# Mutating an antibody against a cyclic nucleotide-binding domain protein

The target is a Chloroflexota protein containing a cyclic nucleotide-binding domain, and the sequence used here may cover just one domain.

Target: MTGNTLEELLRANPWFSALDEAQFDAMLAISSEASWPAGTIIFREGEPNKNVYLICEGHVALDIAVPMRGRVTILTLSDGDVFGWSAVLPVINIRTASARAIEDTQAIAFDGVGMQEACERNHELGFNVFRRLTNVVAARLAATRMQLLDMYATGSEGDD

The site spans an N-terminal helical patch around A12 and P14, strands and loops bearing acidic E57, D79 and D81, and a largely nonpolar helix face from N135 to D150. The binder is an antibody Fv, with heavy chain (HC) and light chain (LC) each numbered sequentially.

Starting design: VH: QVQLQESGPGLVKPSETLSLTCSVSGASISRNYWIWIRQPAGKGLEWIGRFRSLFKNRYNPSLRSRVTMSVDTSKNQFSLKLTSVTAADTAVYYCARGSREFDGGLEIDYWGQGTLVTVSS VL: DIQMTQSPATLSASVGDRVSITCRASQSENQNLAWYQQKPGKAPKLLIYKTLFLESGVPSRFSGSGSGSEFTLTISSLQPDDFAIYYCQQNYGGLITFGQGTKVEIK

Folding the sequences together gives this model.
């Protein structure tokens, strides 16, 4: 067992340490430790949602299955990043991508249902959580739009 | 208000150990990332290493065999040792703070003023 | 090895011009790119983090964009205060890498 407590790990993260004590305690109450050796498949596309994960130290790839191309890595994430966000959203009940540990990874797991409930009970916490999620979604939407523009530019320039 | 200040000898002889300390005020070094970066005259920025409380230090692979970072939490300071120095290690050395949002990249939001270390006989 | 390549190495432009600096990563975490401005004799200053978010106090004429392996810093209307060297920086799997820098000179 590592010598670090969940509380110590969360306190080391600036976002969590900026929460008021009621908000912090609510997040701590739904948290648990997780770790995976390099190469581990953390969850697979299509599986039921369960946890949201905060990476403490490590490196994770998000993969999707693409027709005719096989598995494609769409995003890599490292220390301080969160993956499995769909577990916070009630309308999305399955994993939309696979997650794979690129190296030995230590993380904190938050129960997705517990997080939904905590946000409903404490709307200030809910605001902070969904503001952060909105920033993640906005960044990924912008990145996706740029990828689409690059595809059209590359295709119109005659790439075969 | 977060402030970082580098200190240490400005002149180091070849083959000896370069030692620097960063004093931090306005923030606890038990939180965030704490970073050493250097810049030779007229050259670009080169990351040296990163300390994060409760986790292993990470180092630039090209320097890893010669670099040690340490921390003194009671003084809110972190330090750099670089062994077996040569003239190629002459540079301005910066200490810095890295911060992370809940899902995002590492942003280096506070930098020290930098200290010149010259490696010369 | 992760390599960050900036282009151009030097850019000469007039006050009021729209200028762009590109950064290409040999491997990338799409969201984890930052831009810094460094003036002579000074420490670098954070401009943009996570590809597109402006740091507090940075003028709105600065913007970032990009995805995959290519990222762009744009200055919509160059000002005299913008004469500096600009660096991109990535955190990939806990390893921090800087681009070699782009010097912006006012013509």
């Amino acid at each position: 067992m590592t010598g670090n407590t969940l509380e110590e790990l969360l306190r080391a993260n600036p976002w969590f340490s900026a929460l008021d004590e009621a908000q912090f305690d609510a997040m701590l109450a739904i948290s648990s430790e997780a770790s995976w050796p390099a190469g581990t498949i953390i969850f697979r596309e299509g599986e039921p949602n369960k946890n949201v994960y905060l990476i403490c130290e490590g490196h994770v790839a998000l993969d999707i299955a693409v027709p005719m191309r096989g598995r494609v890595t769409i995003l890599t994430l490292s220390d301080g990043d969160v993956f499995g966000w769909s577990a916070v959203l009630p309308v999305i009940n399955i994993r939309t991508a696979s997650a794979r540990a690129i190296e030995d990874t230590q993380a904190i797991a938050f129960d997705g249902v517990g997080m939904q409930e905590a946000c409903e009970r404490n709307h200030e916490l809910g605001f902070n959580v969904f503001r952060r999620l909105t920033n993640v979604v906005a960044a990924r939407l912008a990145a996706t739009r740029m990828q689409l523009l690059d595809m059209y530019a590359t295709g119109s320039e005659g790439d075969d | 208000q977060v402030q970082l200040q580098e200190s240490g000898p400005g002149l180091v002889k070849p083959s000896e150990t370069l030692s620097l300390t960063c004093s931090v005020s306005g923030a606890s070094i038990s939180r965030n990332y704490w970073i050493w970066i250097r810049q030779p005259a007229g050259k670009g920025l080169e990351w040296i290493g990163r300390f994060r409380s409760l986790f292993k230090n990470r180092y630039n692979p090209s320097l890893r065999s010669r670099v040690t970072m340490s921390v003194d939490t009671s003084k809110n300071q972190f330090s750099l040792k670089l062994t077996s120095v040569t003239a190629a290690d002459t540079a301005v050395y910066y200490c810095a703070r890295g911060s992370r949002e809940f899902d995002g990249g590492l942003e280096i939001d506070y930098w020290g003023q930098g200290t010149l270390v010259t490696v010369s006989s | 090895d992760i390599q960050m390549t900036q282009s151009p190495a030097t850019l000469s432009a007039s006050v009021g011009d729209r200028v762009s600096i590109t950064c290409r990563a040999s491997q990338s975490e799409n969201q984890n790119l930052a831009w810094y401005q460094q003036k002579p004799g000074k420490a670098p200053k954070l401009l943009i983090y996570k590809t597109l978010f402006l740091e507090s106090g940075v003028p709105s004429r600065f913007s970032g964009s990009g995805s995959g392996s290519e990222f762009t810093l744009t200055i919509s209307s160059l000002q005299p205060d913008d004469f500096a060297i600009y660096y991109c920086q990535q955190n990939y799997g806990g390893l921090i890498t800087f681009g070699q820098g782009t010097k912006v000179e006012i013509k």

All structures here are models, so every effect on binding is a prediction rather than a measurement. Each step mutates the baseline, the best design so far.

## Step 1: HC R58G and HC D103M

HC R58 forms salt bridges with target E57, D79 and E103, while HC D103 sits near the like-charged target D81. The calculation strongly disfavors the pair, and no reliable pose emerges. Removing three salt bridges plausibly outweighs any relief from charge repulsion.

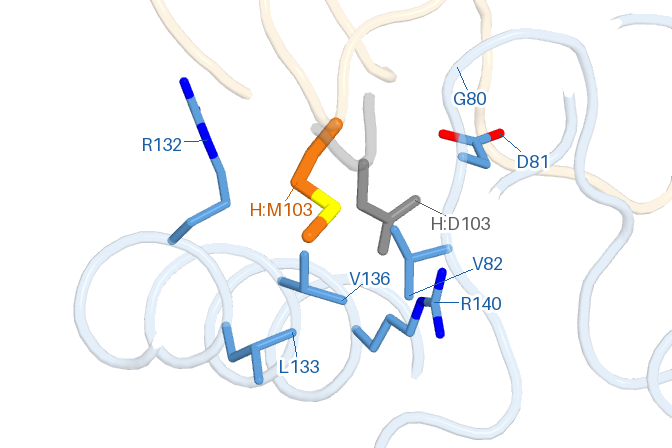
HC D103M is shown near target D81, V136 and R140, with the old side chain gray, the new one orange and target residues blue. The close-ups each come from a single predicted structure, whose polar contacts are dashed; only those that persist from model to model count as bonds in the text.

## Step 2: HC R52W and LC E29I

HC R52 hydrogen-bonds to the backbone of target C56, and LC E29 grazes target T76. This variant is far inferior by the score. Without a dependable model of the complex, neither mutation can be singled out.

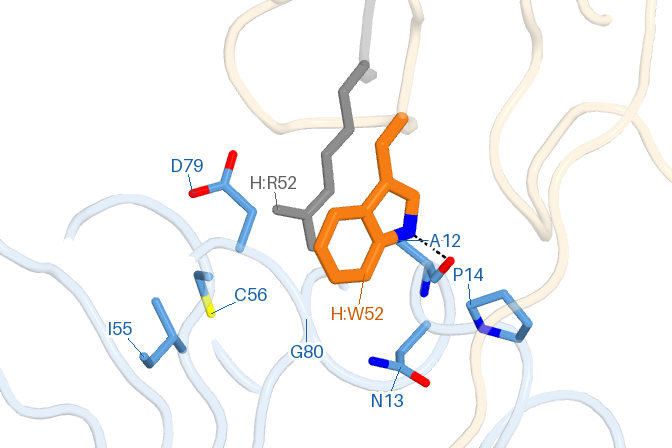
HC R52W is shown with target A12, C56, D79 and G80.

## Step 3: HC R31M, HC F102Y, LC Y92G and LC G93E

HC R31 and F102 rest against target S17 and W15, respectively. LC Y92 lies on target H59, which LC G93 only brushes. Predicted binding is sharply reduced, and the pose is uncertain. Losing the tyrosine ring and adding a carboxylate near an acidic surface could both contribute.

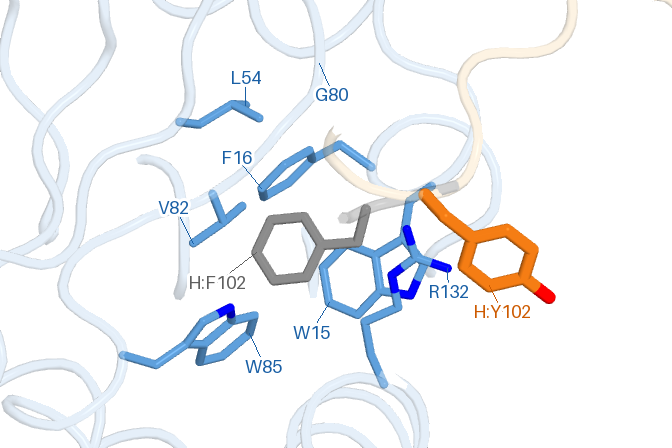
HC F102Y, overlaid on the baseline pose, is shown with target W15, V82 and W85.

## Step 4: HC R31H and HC R52W

HC R31 contacts target S17, and HC R52 bonds to the target C56 backbone. The variant is predicted to bind more tightly and becomes the baseline.

HC H31 makes only light contact, whereas HC W52 hydrogen-bonds to the target A12 backbone and lies against D79 and G80. An indole offers both a donor and a flat face, which may suit this exposed backbone. The same tryptophan appears in step 2, so its partner mutation matters.

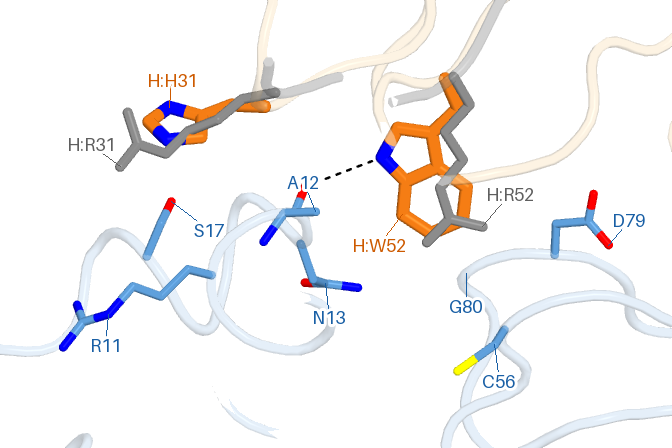
HC R52W and HC R31H are shown with target A12, S17, D79 and G80.

## Step 5: HC F55L, HC R100E, HC E101Q and LC F53K

HC F55 covers target L9, A12 and C56. HC R100 bonds to the target D79 backbone and pairs with D81. HC E101 skims target R132, and LC F53 contacts A139. The set is heavily disfavored by the calculation, leaving no trustworthy pose. Reversing the charge beside two aspartates is a likely cause, though two aromatic rings also disappear.

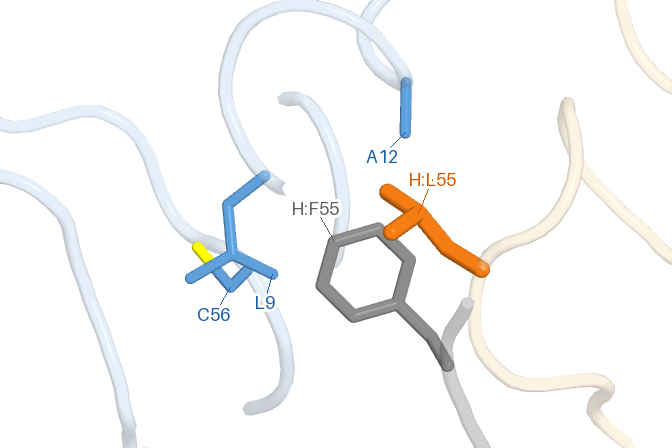
HC F55L is shown with target L9, A12 and C56.

## Step 6: HC H31F and LC N30D

HC H31 lightly touches the target between R11 and S17, and LC N30 brushes T76. Predicted binding is essentially unchanged, so the baseline stays. HC F31 settles on target A12, P14 and S17, while LC D30 remains peripheral. Added contact does not guarantee a gain.

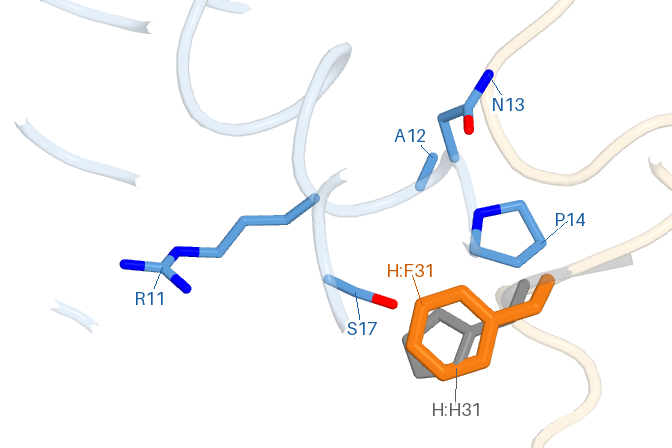
HC H31F is shown with target A12, P14 and S17.

## Step 7: HC H31S and HC R100K

HC H31 sits loosely by target P14, while HC R100 engages the target D79 backbone and the D81 carboxylate. The result is superior by the score, and both mutations carry forward.

HC S31 fits against target P14, and HC K100 keeps the D81 salt bridge while lying on G80. HC S53 also reaches target A12. Smaller side chains may let the loops settle closer while preserving the charge pair.

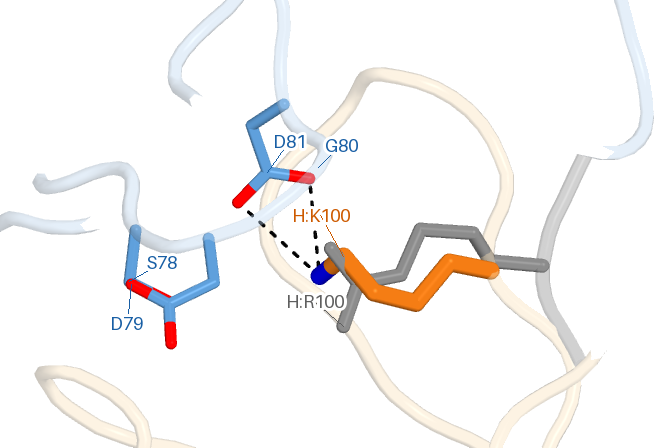
HC R100K is shown with target D79, G80 and D81.

## Step 8: HC D103E and LC G93H

HC D103 and LC G93 make backbone hydrogen bonds with target D81 and H59, respectively. The variant is predicted to bind much more weakly.

HC E103 reaches target L75, L77 and V136 and forms a salt bridge with R140, while LC H93 contacts H59 and bonds to T76. HC S31, R58 and F102 each lose a contact, but these changes do not readily explain so large a drop.

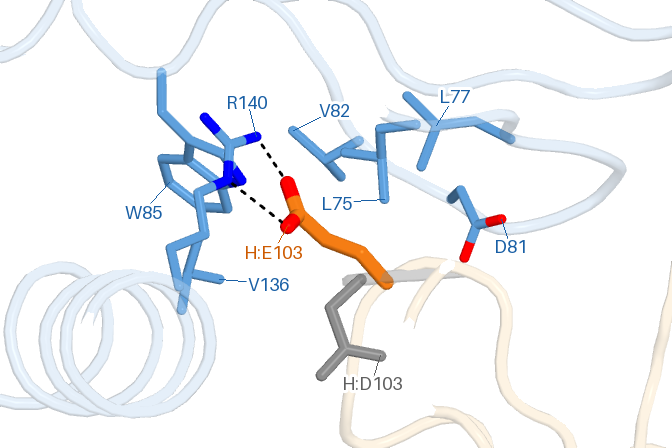
HC D103E is shown with target L75, L77, V136 and R140.

## Step 9: HC K100N and LC Q31Y

HC K100 pairs with target D81, and LC Q31 grazes target I74, L75, A143 and Q147. Predicted binding is reduced. LC Y31 gains packing on target L75, A139 and A143, but HC N100 turns to P14 and R132. The lost salt bridge probably costs more than the ring supplies.

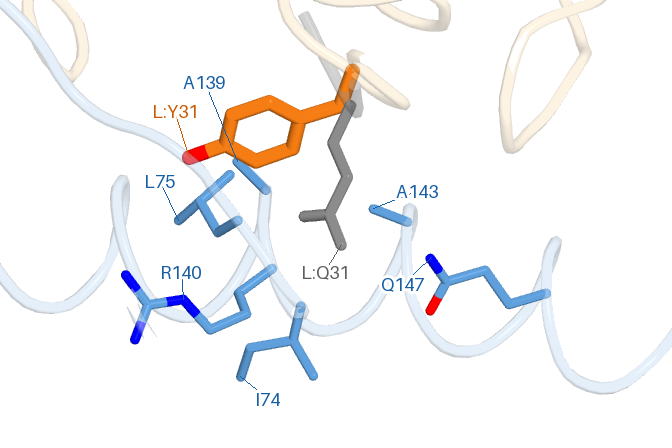
LC Q31Y is shown with target L75, A139 and A143.

## Step 10: HC R58L, HC D103G, LC L52Y and LC G93N

HC R58 pairs with target D79 and E103, and HC D103 bonds through its backbone to D81. LC L52 touches target A142, and LC G93 bonds to H59. The combination is inferior by the score.

LC Y52 spreads over target A142, A143 and M146, and LC N93 bonds to target E103. However, HC L58 and G103 are left with little contact, and their lost polar interactions may outweigh those gains.

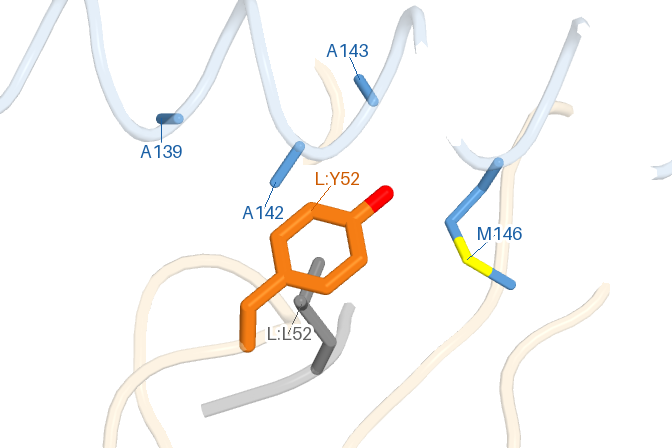
LC L52Y is shown with target A142, A143 and M146.

## Step 11: HC S53Y, HC D103E, LC L52F and LC G93H

HC S53 and LC L52 rest on target A12 and A142, respectively. HC D103 and LC G93 have their backbone bonds to target D81 and H59. The calculation favors this variant, and all four mutations enter the baseline.

HC E103 again reaches target R140, and LC H93 bonds to H59. Since both appear in step 8, the difference lies in HC S53Y, LC L52F or the two together. HC Y53 scarcely meets the target, whereas LC F52 covers target A142, A143 and M146. The phenylalanine is therefore the likelier contributor, since small alanines leave room for a ring against the helix.

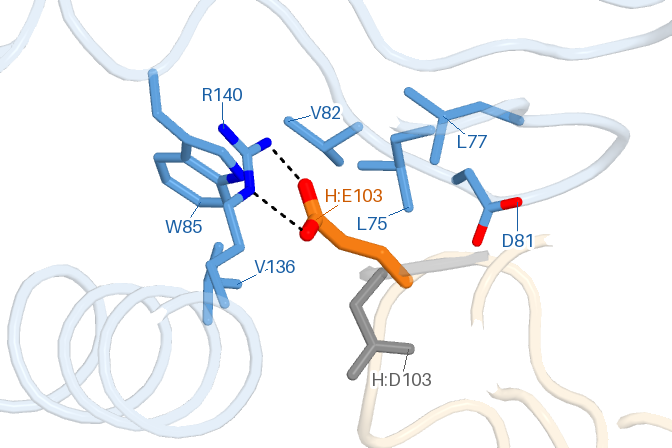
HC D103E is shown with target D81, V136 and R140.

## Step 12: HC Y33L and HC K56Q

HC Y33 lies on target P14, and HC K56 forms a salt bridge with target E57. This design is predicted to bind more weakly. Both replacements still touch the same partners, but glutamine cannot supply the charge pair, and leucine may fit proline less well than a ring does.

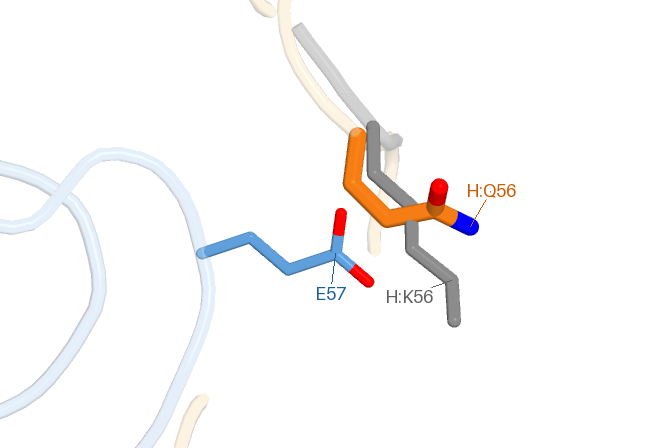
HC K56Q is shown with target E57.

## Step 13: HC S30N, HC N32G, HC F55Y and HC E103Q

HC S30 and N32 lie loosely near target A12. HC F55 covers target L9, A12 and C56, and HC E103 pairs with R140. By the score, the variant is about level with the baseline, which is retained.

HC N30 and G32 remain marginal. HC Y55 adds a hydrogen bond to the target L9 backbone, while HC Q103 keeps only its V136 contact. These effects may cancel, or each may be small.

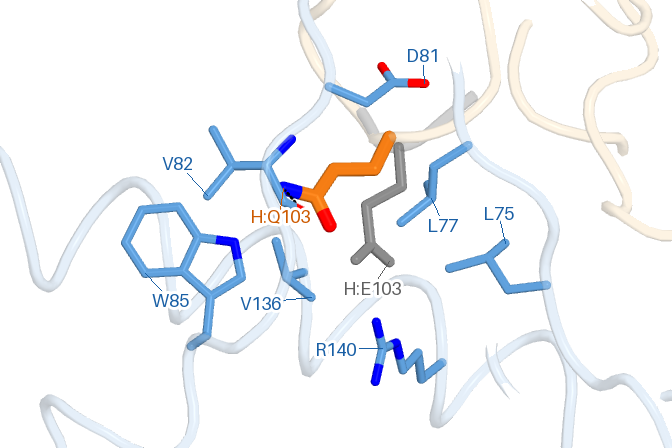
HC E103Q is shown with target L75, L77, V136 and R140.

## Step 14: HC Y33W, HC K56H, HC K100Y and LC F52L

HC Y33 contacts target P14, HC K56 and K100 pair with E57 and D81, and LC F52 covers the helix around A143. Predicted binding is greatly reduced.

HC H56 and Y100 trade salt bridges for hydrogen bonds, HC W33 moves to target D79, and LC L52 loses A143. Weaker charge complementarity and thinner helix coverage probably add up.

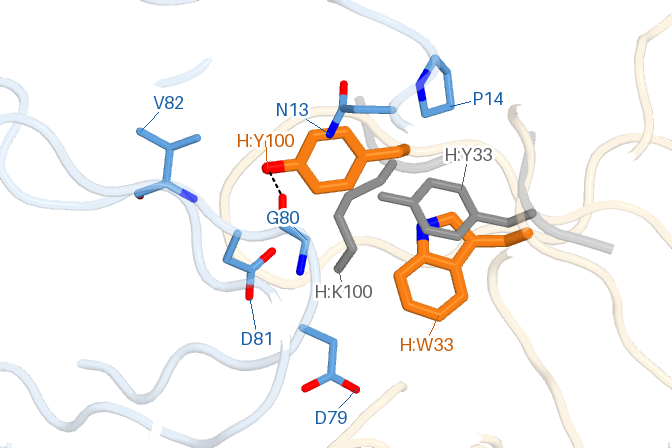
HC K100Y and HC Y33W are shown with target P14, D79, G80 and D81.

## Step 15: HC S31F, HC Y33A, HC Y53F and HC K100N

HC S31 and, faintly, Y53 touch target A12. HC Y33 sits on P14, and HC K100 pairs with D81. The calculation strongly disfavors these mutations.

Both phenylalanines contact target A12, but HC A33 and N100 largely disengage. The pose shifts and HC W52 loses its backbone bond, suggesting that the replaced side chains help position the antibody.

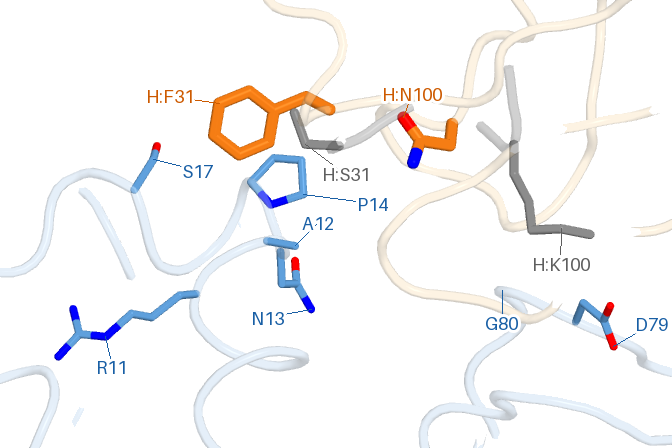
HC S31F and HC K100N are shown with target A12, P14, D79 and G80.

## Step 16: HC N32V and LC F52S

HC N32 skims target A12 and P14, while LC F52 covers A142, A143 and M146. The variant is predicted to bind far more weakly. HC V32 gains contact with target P14, but LC S52 has no lasting partner. Uncovering the nonpolar helix face is the likelier cause.

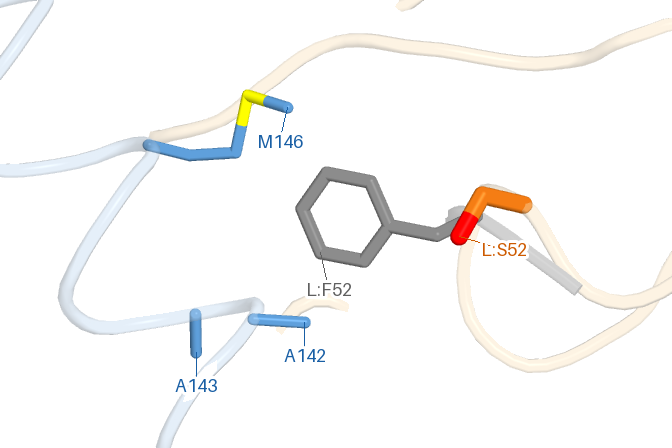
LC F52S is shown with target A142, A143 and M146.

## Step 17: HC S31F, HC K100S, LC F52L and LC H93G

HC S31 touches target A12, HC K100 pairs with D81, LC F52 lies on the helix, and LC H93 bonds to H59. This design is markedly inferior by the score.

HC F31 reaches target S17, but HC S100 detaches, LC L52 keeps only A142, and LC G93 hardly contacts the target. Trimming three interface side chains together plausibly explains the drop.

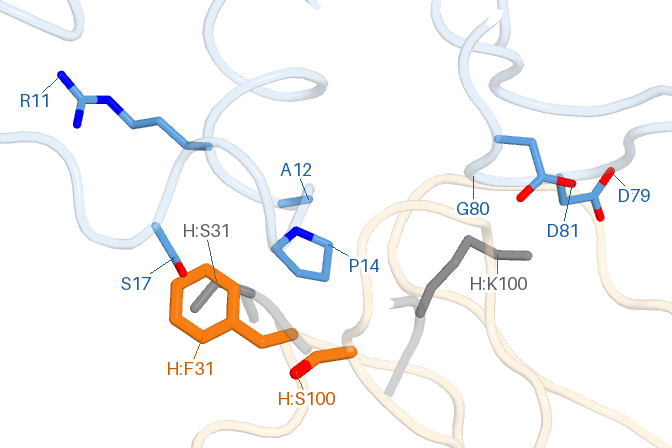
HC S31F and HC K100S are shown with target A12, S17, G80 and D81.

## The final design

The best design comes from step 11. It carries HC R31S, R52W, S53Y, R100K and D103E, plus LC L52F and G93H. It is far superior to the start by the score, and its interface is modeled with confidence.

Final design: VH: QVQLQESGPGLVKPSETLSLTCSVSGASISSNYWIWIRQPAGKGLEWIGRFWYLFKNRYNPSLRSRVTMSVDTSKNQFSLKLTSVTAADTAVYYCARGSKEFEGGLEIDYWGQGTLVTVSS VL: DIQMTQSPATLSASVGDRVSITCRASQSENQNLAWYQQKPGKAPKLLIYKTFFLESGVPSRFSGSGSGSEFTLTISSLQPDDFAIYYCQQNYHGLITFGQGTKVEIK

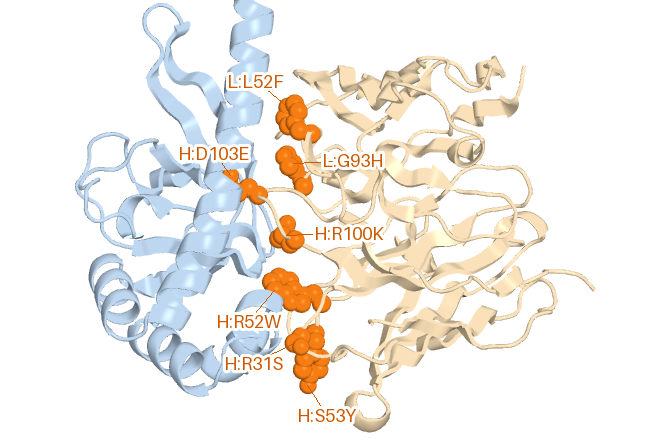
The whole final complex is shown with the target pale blue, the binder pale orange and side chains differing from the start as orange spheres.

## What this target wants from a binder

The predictions favor positive charges facing the target's acidic strip: HC K56 at E57, HC R50 and R58 at D79, and HC K100 at D81. They also favor aromatic rings on shallow surfaces, with LC F52 over target A142, A143 and M146, HC Y33 on P14, HC W52 between A12 and G80, and HC F55 by L9 and C56.

HC E103 near target R140 and LC H93 at target H59 are favored only alongside other mutations, and the R140 salt bridge may be dispensable. Bulk at HC 31 shows no clear benefit.

Avoid neutralizing HC 56, 58 or 100, or shrinking LC F52 or HC Y33, since every variant that does so is disfavored. All these mutations come in groups, so the case for each position rests on inference from the contacts and from recurring patterns.